The target is a TonB-dependent receptor from Flectobacillus sp. BAB-3569, possibly just one domain of it: MASIPSENPHVFMKKILYIWISIVTLMAQNALAQGQVVSGVVTGGKEALPGVAVFEKGRSTNGTLTDAKGFFKITLKGQSNTLVFRSLGFKQQEVSVAGRSTVNVTLEDEDKSLDEVVVIGYGQQKKSP

The starting design is a 68-residue minibinder: SDEELEAFYDKVVALMKKVVKKKGKKEARELLKEIVEKYAKEKGLSEQFAKAVYNEGLWRLKEALKND

Computed backbone of the complex, before any changes:
Amino acid sequence: MASIPSENPHVFMKKILYIWISIVTLMAQNALAQGQVVSGVVTGGKEALPGVAVFEKGRSTNGTLTDAKGFFKITLKGQSNTLVFRSLGFKQQEVSVAGRSTVNVTLEDEDKSLDEVVVIGYGQQKKSP
Amino acid sequence: SDEELEAFYDKVVALMKKVVKKKGKKEARELLKEIVEKYAKEKGLSEQFAKAVYNEGLWRLKEALKND
Repeated sequence: MASIPSENPHVFMKKILYIWISIVTLMAQNALAQGQVVSGVVTGGKEALPGVAVFEKGRSTNGTLTDAKGFFKITLKGQSNTLVFRSLGFKQQEVSVAGRSTVNVTLEDEDKSLDEVVVIGYGQQKKSP
Repeated sequence: SDEELEAFYDKVVALMKKVVKKKGKKEARELLKEIVEKYAKEKGLSEQFAKAVYNEGLWRLKEALKND
């Protein structure tokens, strides 16, 4: 068997290069593993709804709120591909994204919305004067 | 983790149901806000997500009260 040199500078440089490639590959895999970004607007009737809780079905830690214009933006992290929309005064709704990057949602009034006047969340307002 | 957050929701909703019966909805809402703020601080949650947690907690409390 021929001896293999243990201190070849070209082998050492290749080893460092492989370490850098592995680091870059790991960083790229993390970027590619980022899920699909989904955005859209939530309305109730004719008005944009702020403060709607939007979360990924099955991943309760992945959620956000709609802003003052009813806009939301969320990155799907699991495999359900389903968003859940919940707002006081409205019926909850589940929407399958189905590979879309833009999903606009219209929530239906809950029959008991008038009875919930005293329960107001962040970014939400009473519907009637 | 998802499981930890779900356990948090279960515990806090059960507590707030008792507070609603004893003191009323306004006191429960105020206490829920304090509890969520402390939880968010301990877990390093963003302000936006902490607000989402509070709103979801209110929604779950409403549903729990309807079932009573």

The site on the target includes strand residues Ala53, Phe55, Thr64, Leu65 and Arg86, loops spanning Gly58 to Asn62 and Ser87 to Gln92, and Glu110 in a helix. The binder's first helix meets the loop around target Ser60, while its third helix lies across the strands and also reaches target Tyr122. All structures and binding changes here are computed, with nothing measured in the lab.

## Variant 1: D2Q, K51I, A52Q

Binder Asp2 hydrogen-bonds to target Thr61 and rests against Arg59. Binder Lys51 lies on target Tyr122, and binder Ala52 on target Thr64 and Leu65. This variant is predicted to be a much weaker hit than the running best, here the starting design. The model cannot place it reliably, so no substitution can be singled out.

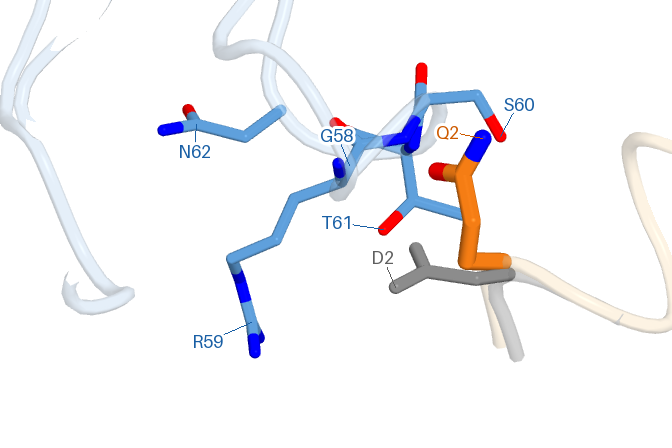
D2Q laid onto the earlier pose near target Arg59 and Thr61, with the old side chain gray, the new one orange and target residues blue. The close-ups each come from a single predicted structure, whose polar contacts are dashed; the text goes by what most predictions agree on, which may be fewer bonds.

## Variant 2: A52I, L58E

Binder Ala52 sits against target Thr64 and Leu65, and binder Leu58 against target Leu88. On this target, the pair is a probable impairment. No dependable pose emerges. Isoleucine may crowd the strand, or glutamate may be a poor neighbor for a hydrophobic leucine.

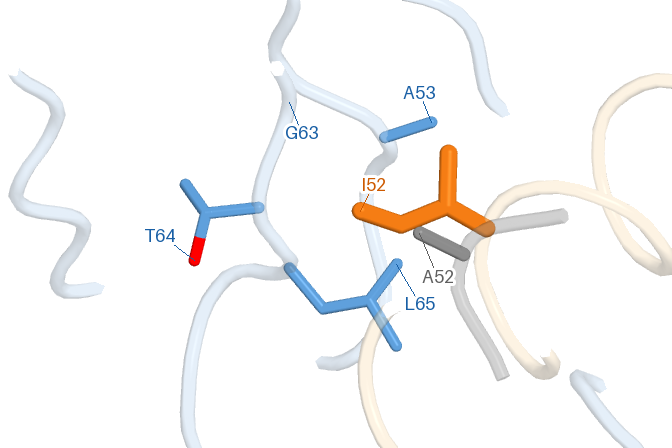
A52I beside target Ala53, Thr64 and Leu65.

## Variant 3: N55Q, E56D, E63Q

Binder Asn55 hydrogen-bonds to the backbone of target Gly51 and Tyr122. Binder Glu56 touches target Phe55 and forms a salt bridge with Arg86, while binder Glu63 sits near the like-charged target Glu110. Judged against the running best, these substitutions confer improved predicted binding, and all carry forward.

Binder Gln55 now contacts target Ala53 and hydrogen-bonds to Ser87, the shorter Asp56 keeps its salt bridge, and Gln63 hydrogen-bonds to target Glu110. Binder Trp59 gains a hydrogen bond to the target Phe90 backbone, binder Lys51 moves onto target Leu65, and the contacts with target Tyr122 disappear. Trading repulsion for a hydrogen bond plausibly helps, though the credit belongs to the set.

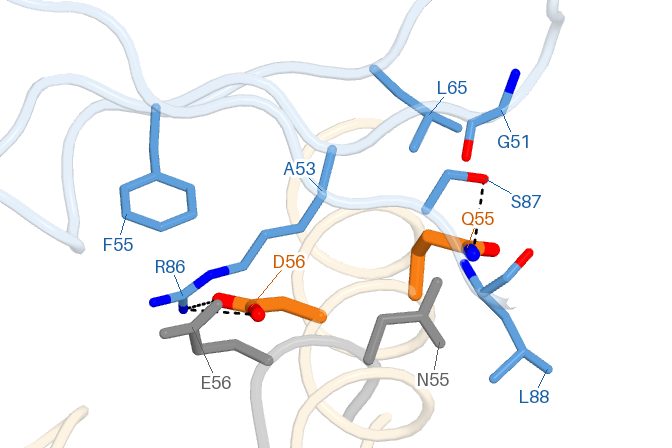
N55Q and E56D among target Ala53, Phe55, Arg86 and Ser87.

## Variant 4: K51T, A52K

Binder Lys51 leans on target Leu65, and binder Ala52 on target Thr64 and Leu65. We'd expect binding to be far weaker than the running best's. The pose is uncertain. Threonine may not reach the leucine, and lysine may bring too much bulk and charge to alanine's place.

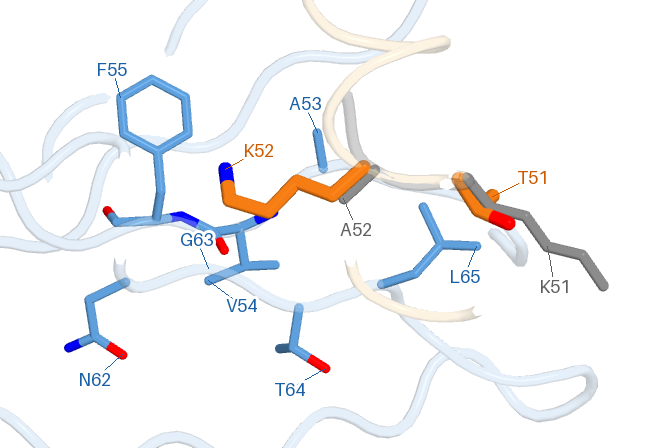
K51T and A52K laid onto the earlier pose near target Phe55, Thr64 and Leu65.

## Variant 5: L45Y, F49M

Binder Leu45, in a loop, has no consistent target contact, while binder Phe49 covers target Thr61 and Gly63. The model expects binding to rise, so both substitutions join the running best.

Binder Tyr45 only grazes target Thr61. Binder Met49 keeps the old contacts and adds target Phe55, which binder Ala52 now touches too, although binder Gln48 loses its hydrogen bond to target Thr64. Flexible methionine may fit this surface better than a rigid ring, but tyrosine could also contribute.

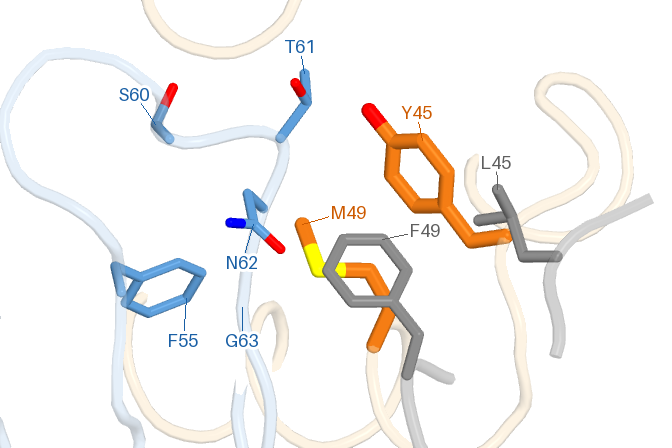
L45Y and F49M near target Phe55, Thr61 and Gly63.

## Variant 6: L5I, A52M

Binder Leu5 rests on target Ser60 and Thr61, and binder Ala52 on target Phe55 and Thr64. For predicted binding, this pair is very harmful. With no reliable complex to inspect, I can only suspect that methionine overfills the space, or that isoleucine's branching disturbs the fit against the loop.

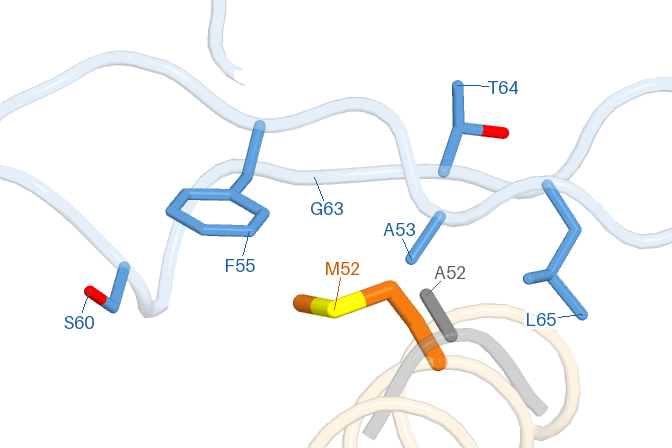
A52M beside target Phe55, Thr64 and Leu65.

## Variant 7: Q55K

Binder Gln55 currently hydrogen-bonds to the backbone of target Gly51 and Leu88 and touches Ala53 and Leu65. The binder with Q55K is a far weaker predicted hit than the running best, and its placement is unresolved. An amide both donates and accepts hydrogen bonds, whereas lysine only donates and would probably bring a charge into a sheltered spot.

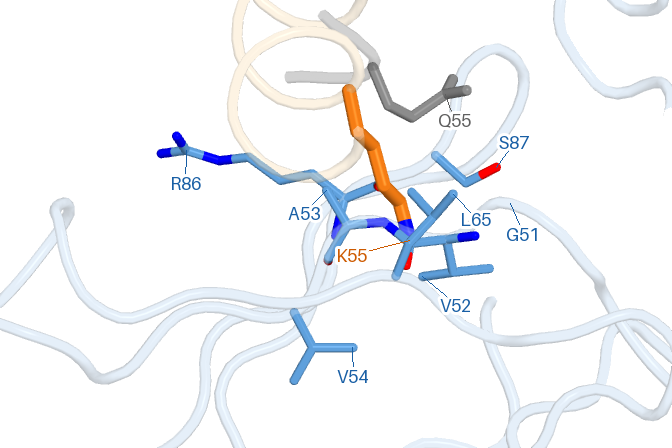
Q55K laid onto the earlier pose among target Gly51, Ala53, Leu65 and Arg86.

## Variant 8: L5A, K25I, Q48E

Binder Leu5 contacts target Ser60 and Thr61. Binder Lys25 only brushes target Asp115, as binder Gln48 does target Thr64 and Leu65. Together these are a probable severe impairment. The model finds no convincing pose. Trimming the leucine removes the most packing, making it a suspect, but the other substitutions alter charge and could matter too.

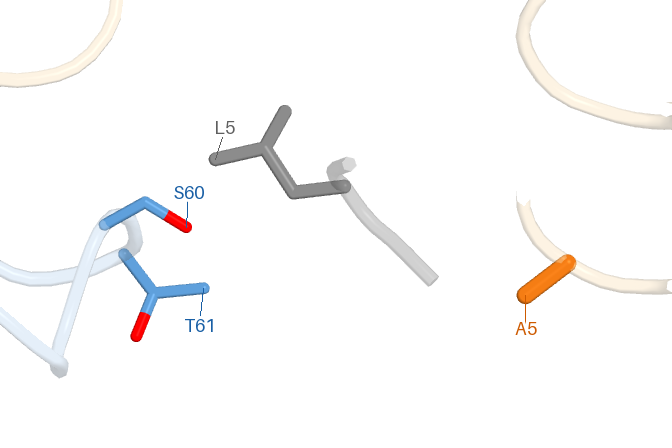
L5A laid onto the earlier pose beside target Ser60 and Thr61.

## Variant 9: D2Q

Binder Asp2 lies against target Arg59 and hydrogen-bonds to Thr61 and to the backbone of Ser60 and Thr61. Judged against the running best, D2Q alone confers greatly diminished binding in the model.

Binder Gln2 instead touches target Gly58 and bonds to the Arg59 backbone, leaving the original hydrogen bonds behind. A short carboxylate seems well suited to gathering this loop's donors. This substitution might also explain variant 1's result.

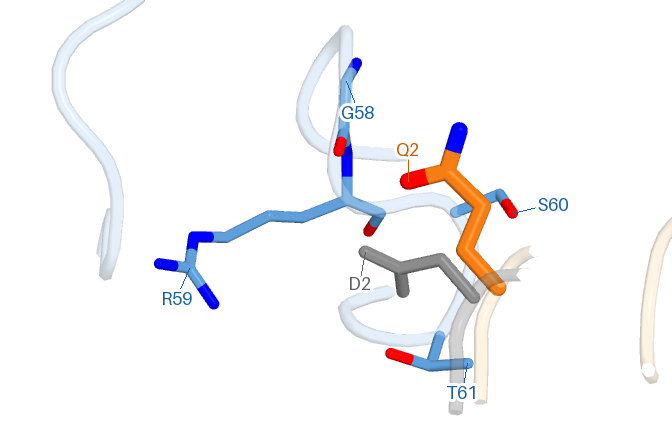
D2Q beside target Gly58, Arg59, Ser60 and Thr61.

## Variant 10: D2E, Q63K

Binder Asp2 holds the target's Arg59 to Thr61 stretch, and binder Gln63 hydrogen-bonds to target Glu110. We'd expect this variant to bind much more weakly than the running best.

Binder Glu2 bonds to the backbone of target Arg59 and Ser60 but misses Thr61, and binder Glu6 loses its hydrogen bond to target Ser60. Binder Lys63 finds no steady partner, despite being opposite in charge to target Glu110. Both substitutions could hurt, but together with D2Q this suggests that length matters at binder position 2.

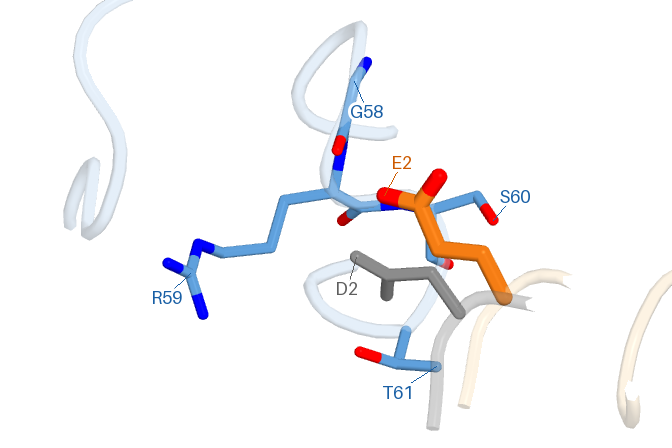
D2E beside target Gly58, Arg59, Ser60 and Thr61.

## Variant 11: Q55D

Binder Gln55 bridges the backbone of target Gly51 and Leu88. For Q55D, the model expects binding to fall sharply, and it settles on no clear pose. Aspartate is shorter and cannot donate a hydrogen bond. Since either charge fares badly here, the position probably needs a neutral amide.

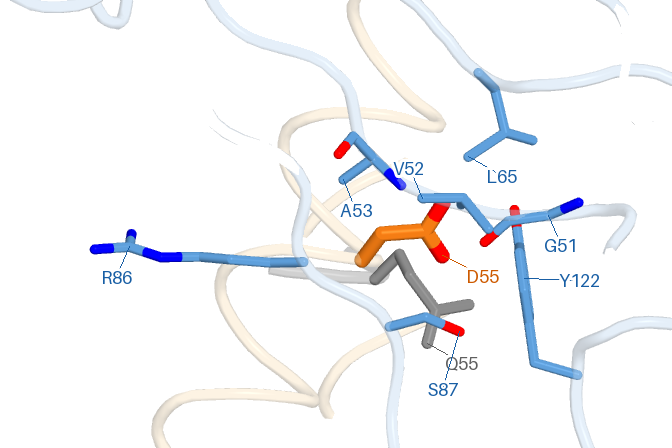
Q55D laid onto the earlier pose among target Gly51, Ala53, Leu65 and Ser87.

## Variant 12: E47F, K51V, Q63N

Binder Glu47 has no regular target partner, binder Lys51 touches target Leu65, and binder Gln63 bonds to target Glu110. The combination is computed to be very harmful to binding. No trustworthy pose results. Valine and asparagine may fall short of the old partners, though the added phenylalanine can't be excluded.

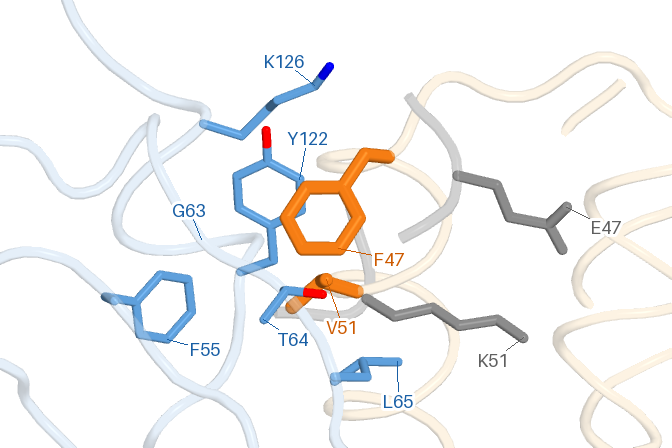
E47F and K51V near target Thr64, Leu65 and Tyr122.

## Variant 13: M49F, A52V, Q63E

Binder Met49 contacts target Phe55, Thr61 and Gly63, binder Ala52 contacts target Phe55 and Thr64, and binder Gln63 bonds to target Glu110. The variant is predicted to be a comparable hit to the running best, which stays in place.

Binder Phe49 and Val52 both lose target Phe55, with valine lying on target Gly63, Thr64 and Leu65. Binder Glu63 has no steady contact, and binder Lys51 leaves target Leu65. Valine's packing may offset these losses, but the contacts don't fully explain the tie. It does temper any credit given to Met49 or Gln63 individually.

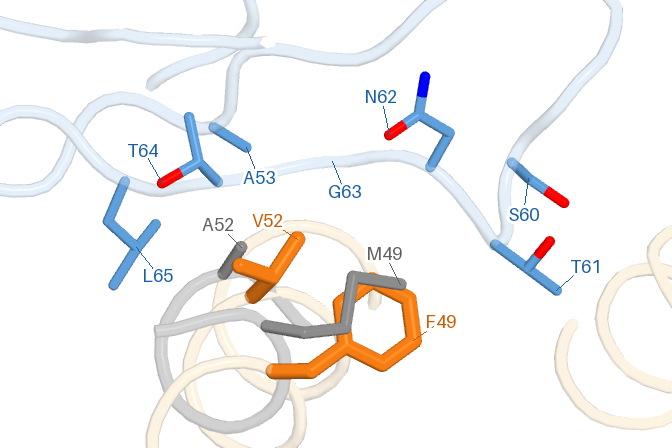
M49F and A52V near target Thr61, Gly63, Thr64 and Leu65.

## Variant 14: Q48N

Binder Gln48 only skims target Thr64 and Leu65. Q48N is a probable improvement and carries forward.

Binder Asn48 makes equally faint contact, while binder Gln55 regains packing against target Ser87. The shorter side chain may let the helix settle, but the local contacts offer no clear explanation.

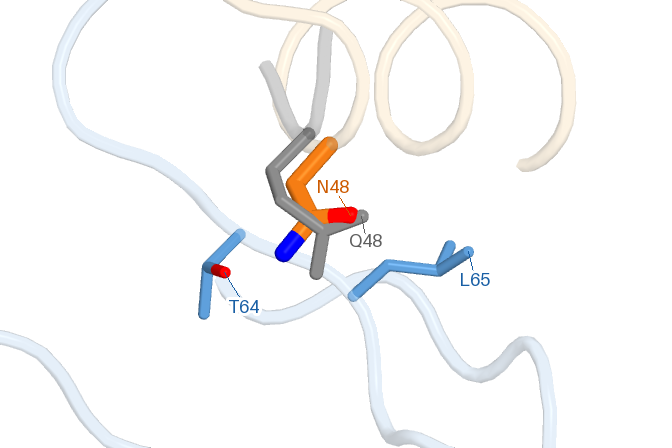
Q48N beside target Thr64 and Leu65.

## Variant 15: Y9K, K66R

Binder Tyr9 grazes target Phe55, and binder Lys66 packs against target Glu110 in a salt bridge. Judged against the running best, the pair confers improved binding in the model, and both are kept.

Binder Arg66 preserves the salt bridge, and binder Lys9 lightly touches target Phe55 and Ser60. Target Ser60 also gains a hydrogen bond from the binder Asp2 backbone and packing from binder Glu6. The gain could come from a snugger first helix or from arginine's broad guanidinium group pairing well with a carboxylate.

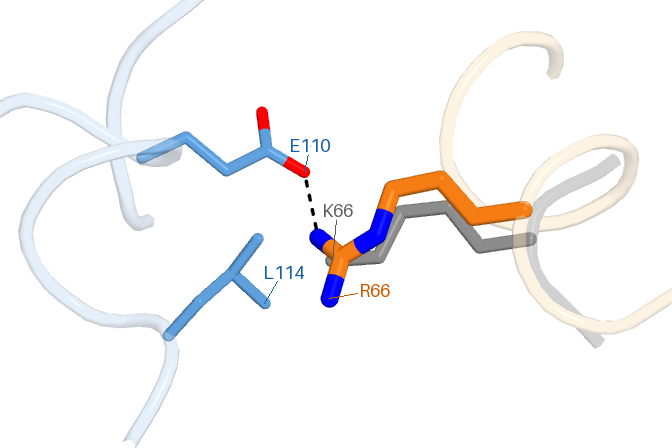
K66R near target Glu110 and Leu114.

## Variant 16: K51Y, D56E, W59R

Binder Lys51 touches target Leu65, and binder Asp56 pairs with target Arg86 beside Phe55. Binder Trp59 lies across target Arg86, Ser87 and Gln92 and bonds to the Phe90 backbone. We'd expect binding far weaker than the running best's, with no well-defined pose. Replacing the broad indole with a positive charge next to target Arg86 is a plausible cause, though untested alone.

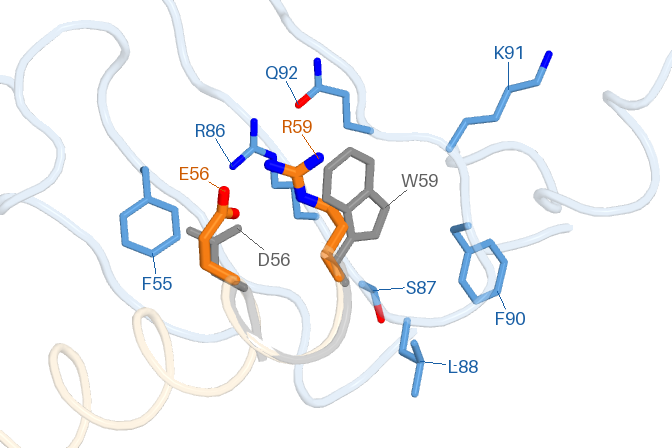
D56E and W59R laid onto the earlier pose near target Phe55, Arg86, Phe90 and Gln92.

## Variant 17: L5N, R60D, Q63R

Binder Leu5 packs against target Ser60 and Thr61, binder Arg60 sits near the like-charged target Arg86, and binder Gln63 bonds to target Glu110. The model expects binding to fall steeply and cannot position the binder reliably. The new charges look complementary on paper, but any benefit may be outweighed by losing the leucine's packing.

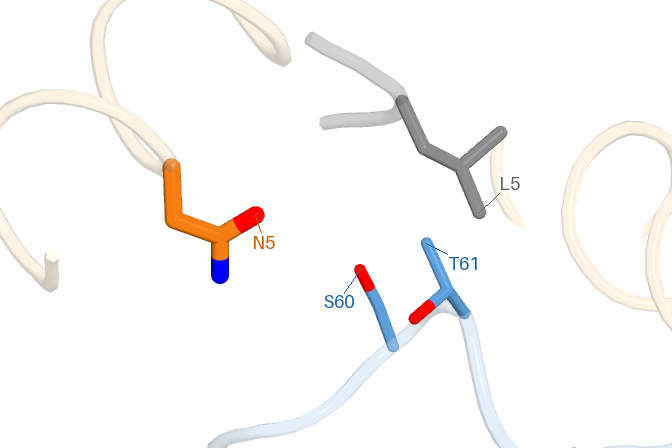
L5N laid onto the earlier pose beside target Ser60 and Thr61.

## Variant 18: E6L

Binder Glu6 touches and hydrogen-bonds to target Ser60. For predicted binding, E6L is very harmful, leaving no credible pose. Leucine cannot accept a hydrogen bond from the serine, which suggests that this polar contact helps anchor the first helix.

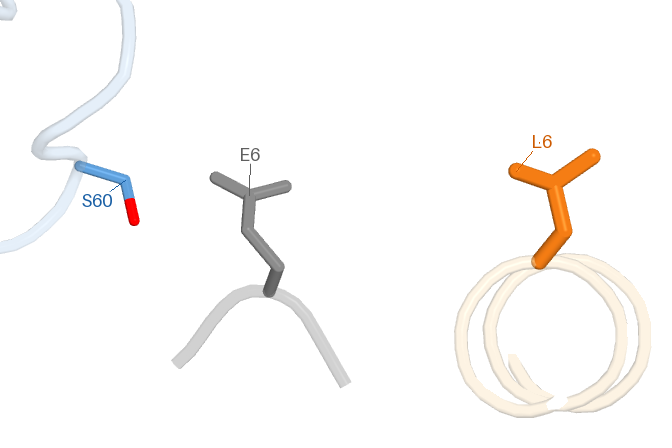
E6L laid onto the earlier pose beside target Ser60.

## What the target wants

The best design is variant 15, carrying Y9K, L45Y, Q48N, F49M, N55Q, E56D, E63Q and K66R: SDEELEAFKDKVVALMKKVVKKKGKKEARELLKEIVEKYAKEKGYSENMAKAVYQDGLWRLKQALRND

It is predicted to bind far better than the starting design, with a confidently modelled interface.

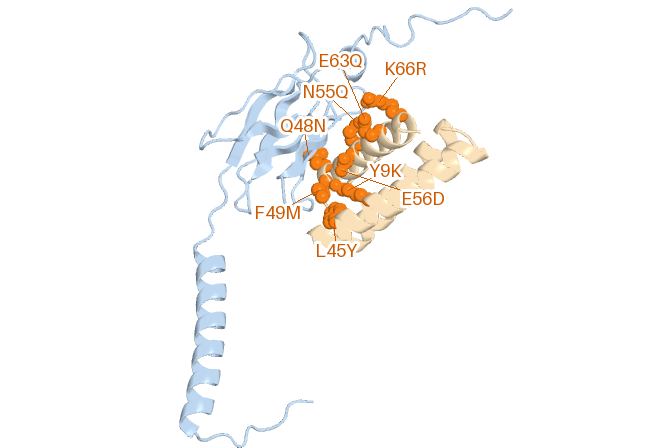
The whole final complex, with the target pale blue, the binder pale orange and side chains that differ from the start as orange spheres.

At the target's Arg59 to Thr61 loop, the predictions favor a short carboxylate at binder position 2 and a hydrogen-bond acceptor like glutamate at 6, each supported by a single substitution. Leucine at binder position 5 looks worth keeping, though it is only ever changed alongside other residues.

Over the strands, they favor hydrophobic methionine or phenylalanine at binder position 49, a small residue at 52 (alanine, with valine tolerated in one combination) and a neutral amide, preferably glutamine, at 55. Asparagine beats glutamine at 48, and every variant replacing binder Lys51 does worse.

Further along, the favored design sets binder Asp56 and Trp59 against target Arg86, binder Leu58 and Lys62 against target Leu88, and binder Gln63 and Arg66 against target Glu110, although these contributions are not isolated.

The predictions argue against lengthening binder Asp2, making position 6 hydrophobic, charging position 55 or adding much bulk at 52. They also give no support to adding a charge simply because its opposite lies nearby.